# A nanobody against an Lcl C-terminal domain

The target is a bacterial Lcl C-terminal domain-containing protein.

Target sequence: MKKWVAISLLLLFSMGCSATKEVQVKEIGRTQRFVAYDNGIVKDLTTGLMWAAEDNGGAITWDEAKTYCRNYRVGGYEDWRMPTTEELKGLYNPRFRDPYPLAEGCKGVCHITRFIQLSCCPVWSWDGISEVETFFHFNLGPADWRDQSLETNHPRALPVRNN

Starting nanobody, numbered sequentially along the chain: QVQLVESGGGLVQAGGSLRLSCAASGFTVSNSYGRWYRQAPGKEREWVAAILRFGGITYYADSVKGRFTISRDNAKNTVYLQMNSLKPEDTAVYYCNVVKVDYDTPSAAYWGQGTQVTVSA

Co-folded model of the target and the binder:
């Protein structure tokens, strides 16, 4: 009786709970490296990381961005976090030049896959050091951009999670 | 013939409320990124609020948090800004901005003409 109940729990995916728990995400875009889904998730097949398909849309402080990422629930996941600087650098590619309408006051082209929509190119990061606020600028790239504060725009929050 | 038309602006006393509407025609606001901006005389246009494509997520500038609410009604093809506890410093022309995201063609931003909000002391 208990053994068939365990099997029946798997079969319940098809009877009434399957649509709620096993909602089939539809792939809506794919490159060799990235897969975009219709629930707002982008998988990076090279790193195994999972990214939000969009940032928070506006100016945000570093502390608020950490909270935004920890509270992110897209896809039903509860383990979203602020990315490290190296994780963001891993998304940068100067060959990604697709135009996107940035937020008012933001300038440049964000050199990131077209599957991830940034409203502005700087993105907050946390490398695990308390009280040390960092960001990566997807227009300027991996050079030591932190010494070249040419933008008045505030960085955005872009949640990431381990797959 | 894509168009965004703002309405709901006007004159209101401090502490009052207004609801701005941004009605879209020629495209649907579903699966689009909605934003409100404002520009006071002699100042640069500033972002006010955003409604994201996923998760029902909204985000606000610090100056309006707790007072303003952005929303989207897909059935009415309209983005809203509910403004409560209005202050004289909220006086500005308010602009709707909608970004339609497309993976097959370039994403496009659309702007409304603006609607004046004036808050008297």

All structures and outcomes here are computed predictions, with no experimental confirmation.

## CDR2 and the flank of CDR3

Q: Binder L52 packs against target E54 and N56, and binder S107 against target Y100. What does L52R+S107N do to predicted binding?

A: It impairs it greatly. No reliable pose emerges, and neither edit can be blamed separately.

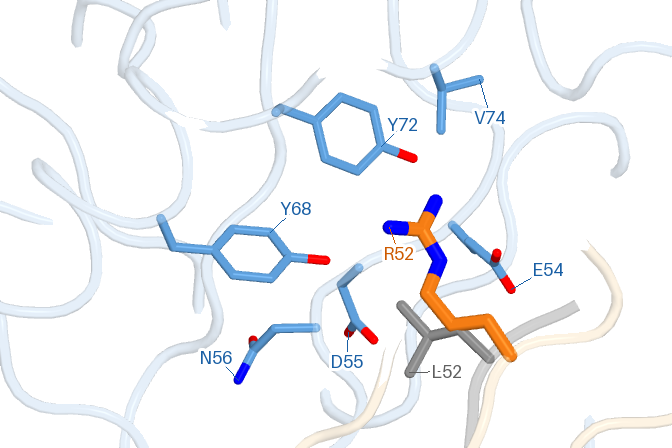
L52R laid onto the earlier pose near target E54, D55 and N56, with the old side chain gray, the new one orange and target residues blue. In every panel, a dashed line is a polar contact in that particular model; the text goes by what most predictions agree on, which may be fewer bonds.

Q: Binder F54 contacts target N39, G40 and E54, while binder Y59 touches target G58 and I60 and hydrogen-bonds to A59 and E64. Briefly: F54A+Y59Q and predicted binding?

A: Much weaker, with no dependable placement. Removing both aromatic rings may cost too much packing.

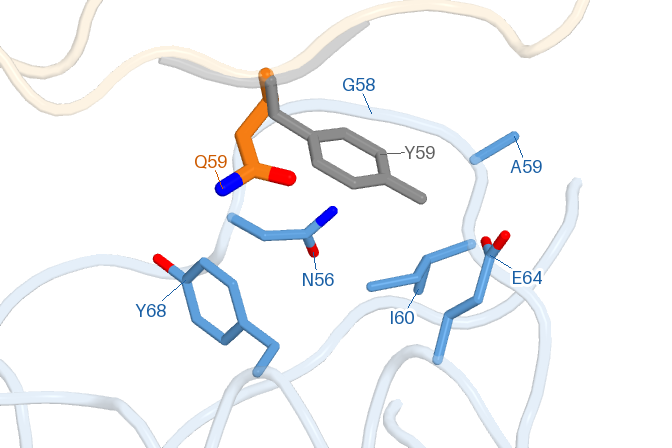
Y59Q laid onto the earlier pose near target A59, I60 and E64.

Q: Binder A109, in CDR3, rests on target P101. Would A109L improve on the best design so far?

A: No, it is a predicted setback. Leucine finds no steady contact, and binder Y33 stops packing on target G57. Room here seems limited.

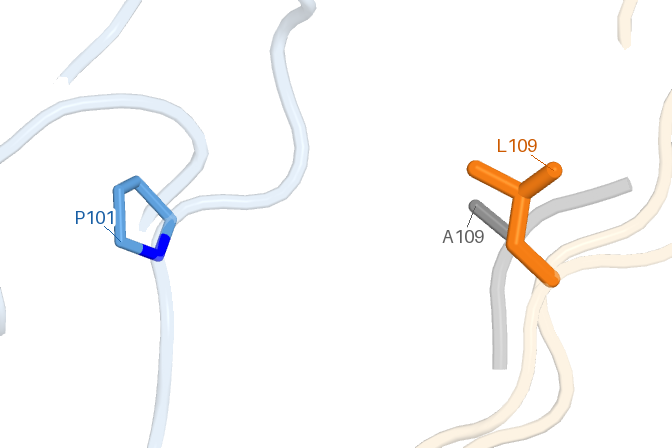
A109L beside target P101.

Q: Binder L52 lies against target E54 and N56. How does L52V fare?

A: Far worse, with no credible pose predicted. The shorter, beta-branched valine probably cannot fill leucine's place.

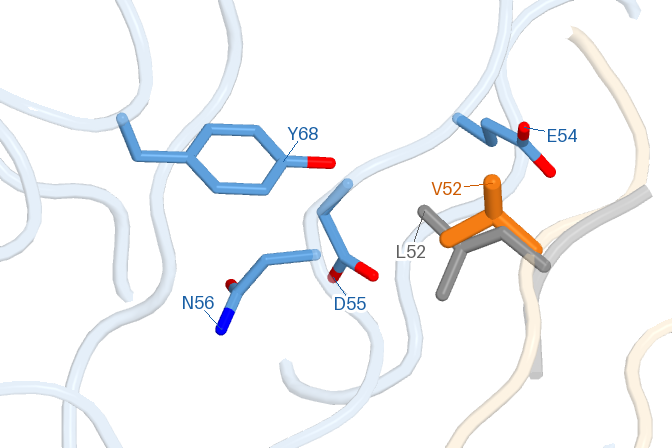
L52V near target E54, D55 and N56.

Q: Binder L52 and Y59 contact the target between E54 and E64. What does L52Y+Y59S do to predicted binding?

A: It weakens it sharply, leaving the pose uncertain. Tyrosine may crowd position 52, or serine may fall short at 59.

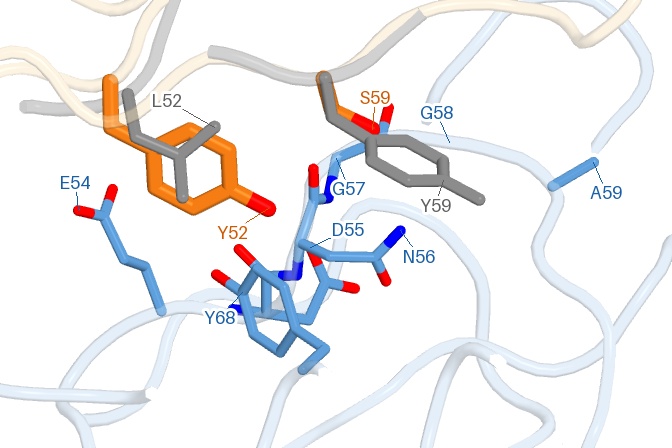
L52Y+Y59S laid onto the earlier pose along target E54 to A59.

## CDR1 and its neighboring loops

Q: Binder Y33, in CDR1, hydrogen-bonds to the target's G57 backbone and packs on G57 and S119. Binder V101 touches target Q117, and binder Y103 meets target I28 and A36. Briefly: Y33R+V101A+Y103D and predicted binding?

A: Much poorer, without a trustworthy pose. Placing aspartate against nonpolar strand residues is one possible cause.

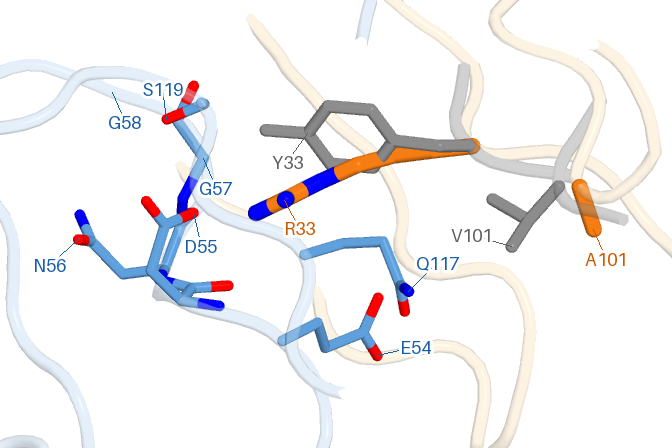
Y33R+V101A laid onto the earlier pose near target G57, Q117 and S119.

Q: Binder L52 sits on target E54 and N56. Would switching to L52P be an improvement?

A: No, it is a large predicted setback, with no convincing placement. Proline lacks leucine's reach and may distort CDR2.

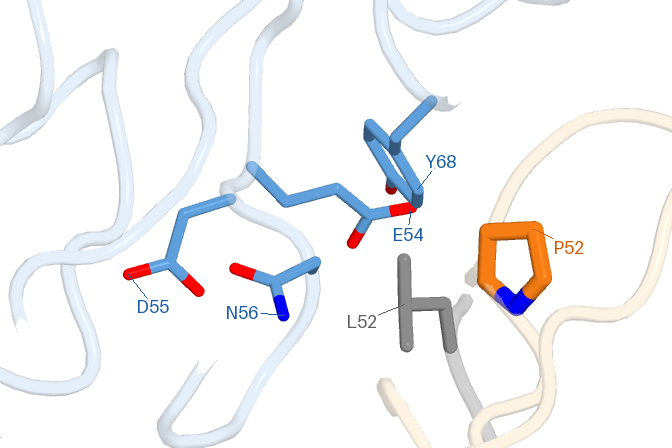
L52P near target E54, D55 and N56.

Q: Binder Y33 contacts target G57 and S119. How does Y33Q fare?

A: It is predicted to fare better and becomes the best design so far. Glutamine hydrogen-bonds to target E54 and packs on Q117. A slimmer side chain may suit this spot better than a ring.

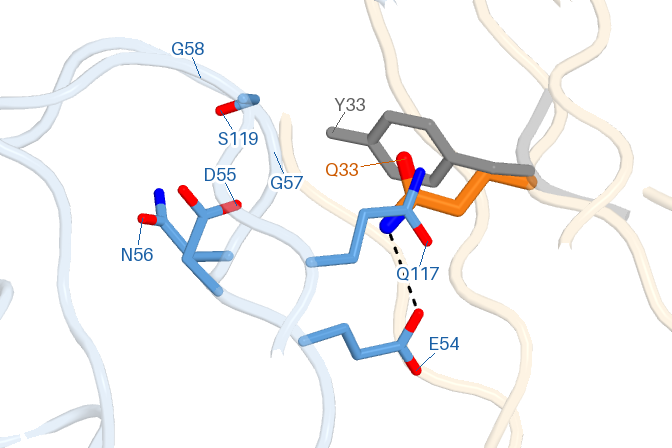
Y33Q near target E54, G57, Q117 and S119.

Q: Binder G55, in CDR2, grazes target V74, and binder A109 rests on target P101. What does G55I+A109Y do to predicted binding?

A: It impairs it severely, and no reliable pose remains. Both edits add bulk, and losing glycine may also strain the loop.

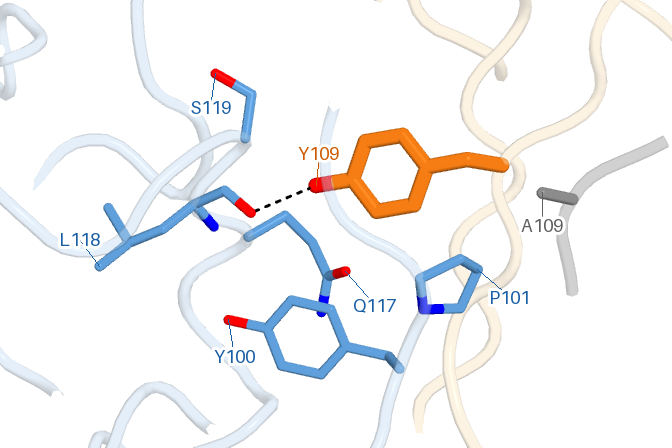
A109Y near target Y100, P101 and Q117.

Q: Binder R53 forms a salt bridge with target E54 and a hydrogen bond to Q117. Binder Y59 contacts target A59, I60 and E64, and binder A108 brushes target P101. Briefly: R53G+Y59I+A108E and predicted binding?

A: Much weaker. Binder G53 keeps only a backbone bond to target E54, I59 shifts to target N56 and G57, and E108 still just brushes P101. The salt bridge from binder K65 to target E64 also goes. The lost charge pairs plausibly contribute.

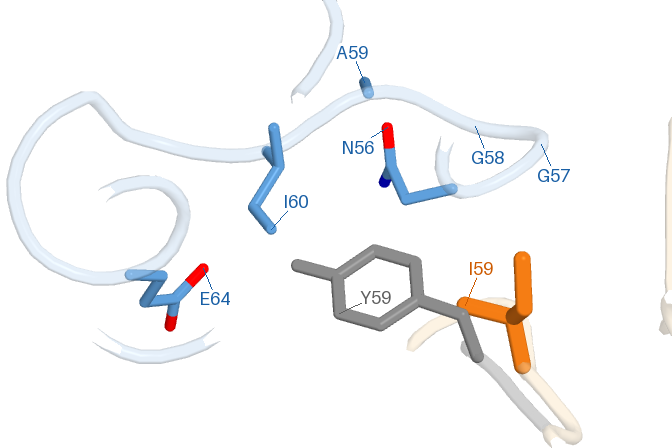
Y59I near target N56, G57, I60 and E64.

Q: Binder Q33 hydrogen-bonds to target E54 and packs on Q117. Would Q33A improve the design?

A: No, it is a predicted setback. Alanine makes no lasting contact and may simply be too small.

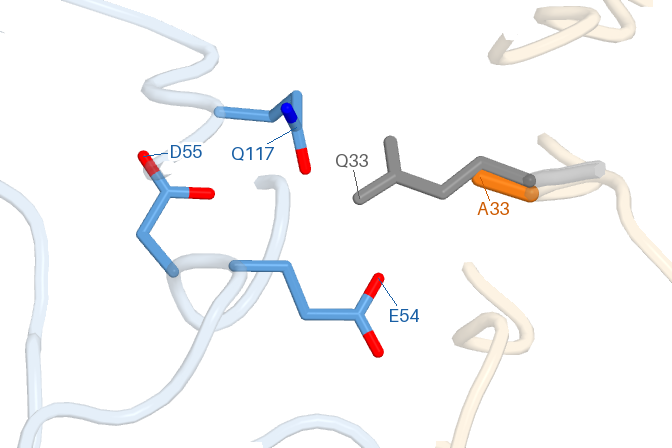
Q33A near target E54 and Q117.

Q: Binder Y59 touches target A59, I60 and E64, and binder A109 touches target P101. How does Y59Q+A109S fare?

A: Better, by prediction, and both edits carry forward. Binder Q59 hydrogen-bonds to target N56 and packs on N56 and Y68, while the small S109 stays on P101. Credit cannot be divided, but tolerance of Y59Q here suggests that F54A drove their earlier joint loss.

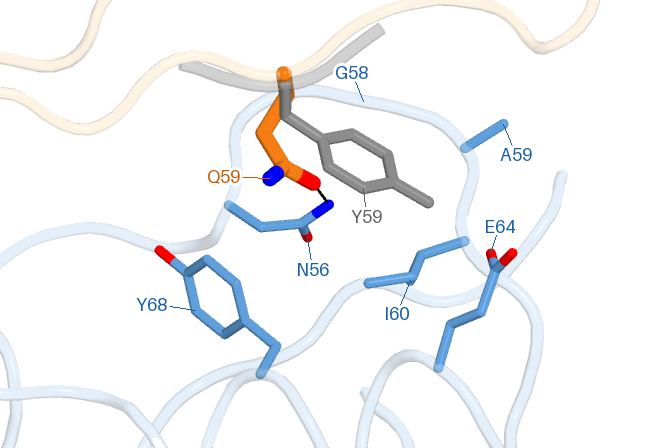
Y59Q near target N56, E64 and Y68.

## Around CDR3 and the adjoining contacts

Q: Binder D104 skims target R114, and binder S107 packs on target Y100. What does D104G+S107R do to predicted binding?

A: It impairs it. Binder G104 has no steady contact, although R107 packs on target Y100, P101 and R114 and bonds to the R114 backbone. Removing a negative charge and adding a positive one near that arginine may outweigh the added packing.

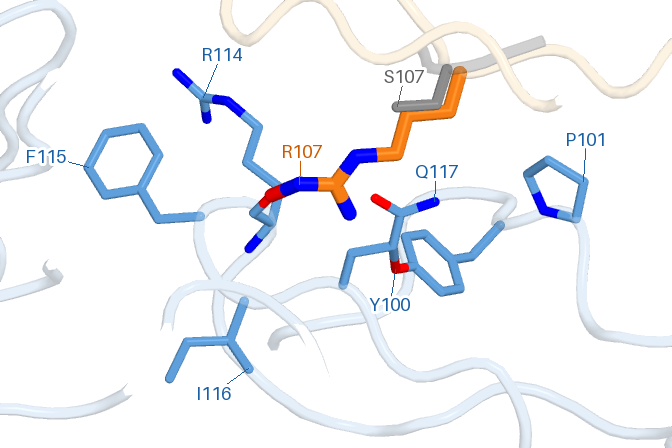
S107R near target Y100, P101 and R114.

Q: Binder D104 lightly touches target R114, and the backbone of binder T105 hydrogen-bonds to it. Briefly: D104G+T105P and predicted binding?

A: Weaker. Binder G104 gains a backbone bond to R114, but P105 loses contact, and binder V101 moves from target Q117 to Y100. Proline, with no backbone NH, may reshape the loop, though D104G could also be responsible.

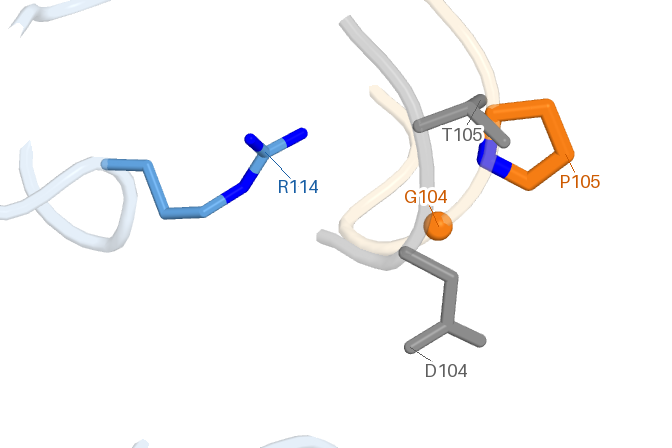
D104G+T105P beside target R114.

Q: Binder Q33 bonds to target E54, and binder Q59 contacts target N56 and Y68. Binder Y103 packs on target I28, A36 and F115, with a backbone bond to R114. Would Q33V+Q59Y+Y103L be an improvement?

A: Yes, a predicted improvement, and this becomes the best design so far. Binder V33 only grazes target E54 and Y100, while Y59 regains target I60 and E64. Binder L103 keeps all its predecessor's contacts except A36, and binder R35 gains a bond to the target's G57 backbone. Leucine plausibly suits the nonpolar I28 and F115, but no edit is isolated.

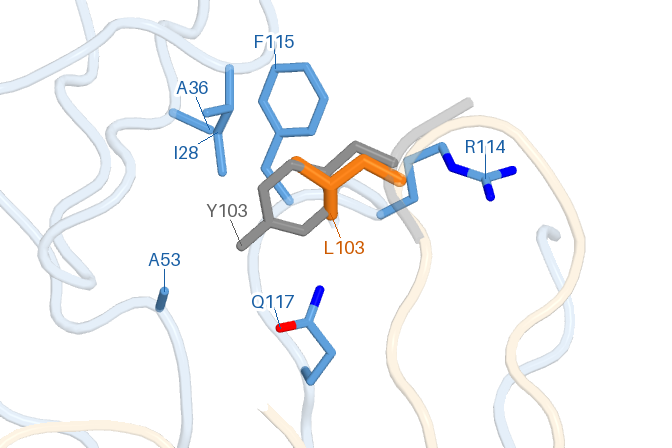
Y103L near target I28, A36, R114 and F115.

Q: Binder L103 lies against target I28, R114 and F115, and binder S107 against target Y100 and P101. How does L103W+S107A fare?

A: It is predicted to fare far worse. Binder A107 keeps the packing, while W103 bonds to the target's I28 backbone and reaches G29 but leaves F115. Binder T105 loses its bond to target R114, and binder A50 leaves target G57. The larger ring may displace CDR3.

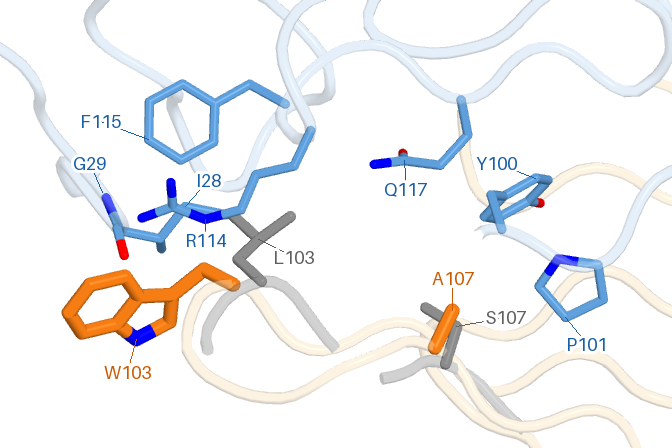
L103W+S107A near target I28, G29, Y100 and F115.

Q: Binder L52 still packs on target E54 and N56. What does L52R alone do to predicted binding?

A: It impairs it greatly. Arginine keeps that packing, reaches target G57 and forms salt bridges with E54 and D55, while binder R35 loses its bond to G57. The contacts alone do not explain so large a drop, though leucine's shape may matter more than charge.

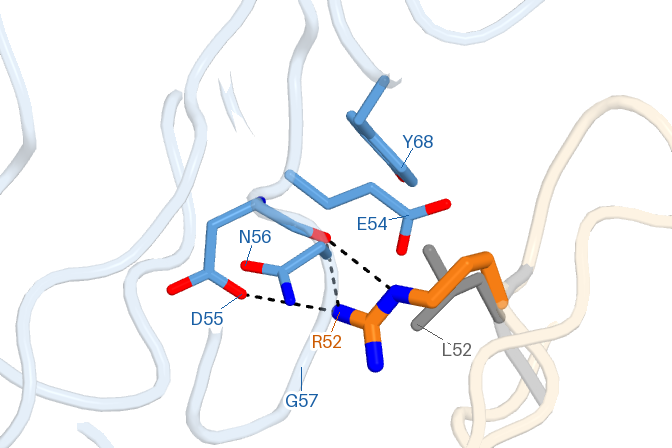
L52R near target E54, D55, N56 and G57.

## The assembled interface

The overall best design comes from the Q33V+Q59Y+Y103L step and differs from the start by Y33V+Y103L+A109S. It is predicted to bind far better, with a confidently modelled interface.

Final sequence: QVQLVESGGGLVQAGGSLRLSCAASGFTVSNSVGRWYRQAPGKEREWVAAILRFGGITYYADSVKGRFTISRDNAKNTVYLQMNSLKPEDTAVYYCNVVKVDLDTPSASYWGQGTQVTVSA

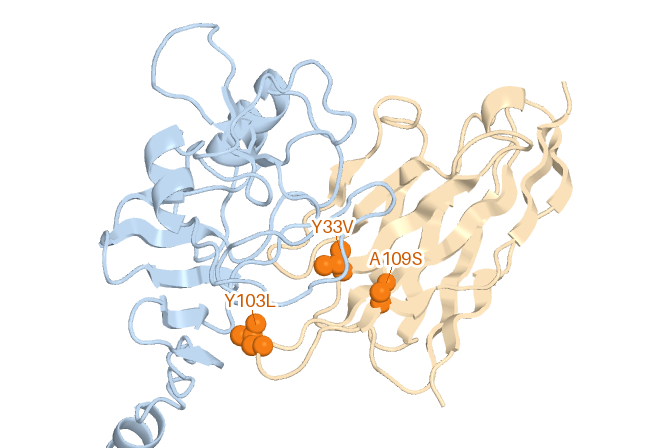
The final complex, with the target pale blue, the binder pale orange and side chains that differ from the start as orange spheres.

## What this target wants

In CDR2, the predictions favor leucine at 52 against target E54 and N56, since every variant replacing it fares far worse. They also favor keeping R53 for its salt bridge to target E54 and aromatic F54 against target N39 and G40, though neither is tested alone. Position 59 accepts tyrosine or glutamine.

In CDR1, position 33 appears to suit a medium side chain, glutamine or valine. In CDR3, the predictions favor leucine at 103 against target I28 and F115, an intact D104 and T105 beside target R114, and small serines at 107 and 109 by target P101. Binder Y37, R45, W47 and K65 add framework contacts that remain untested.

The predictions discourage bulk at 109 and alanine at 33 and, less certainly, tryptophan or aspartate at 103. Added salt bridges or packing do not guarantee better predicted binding.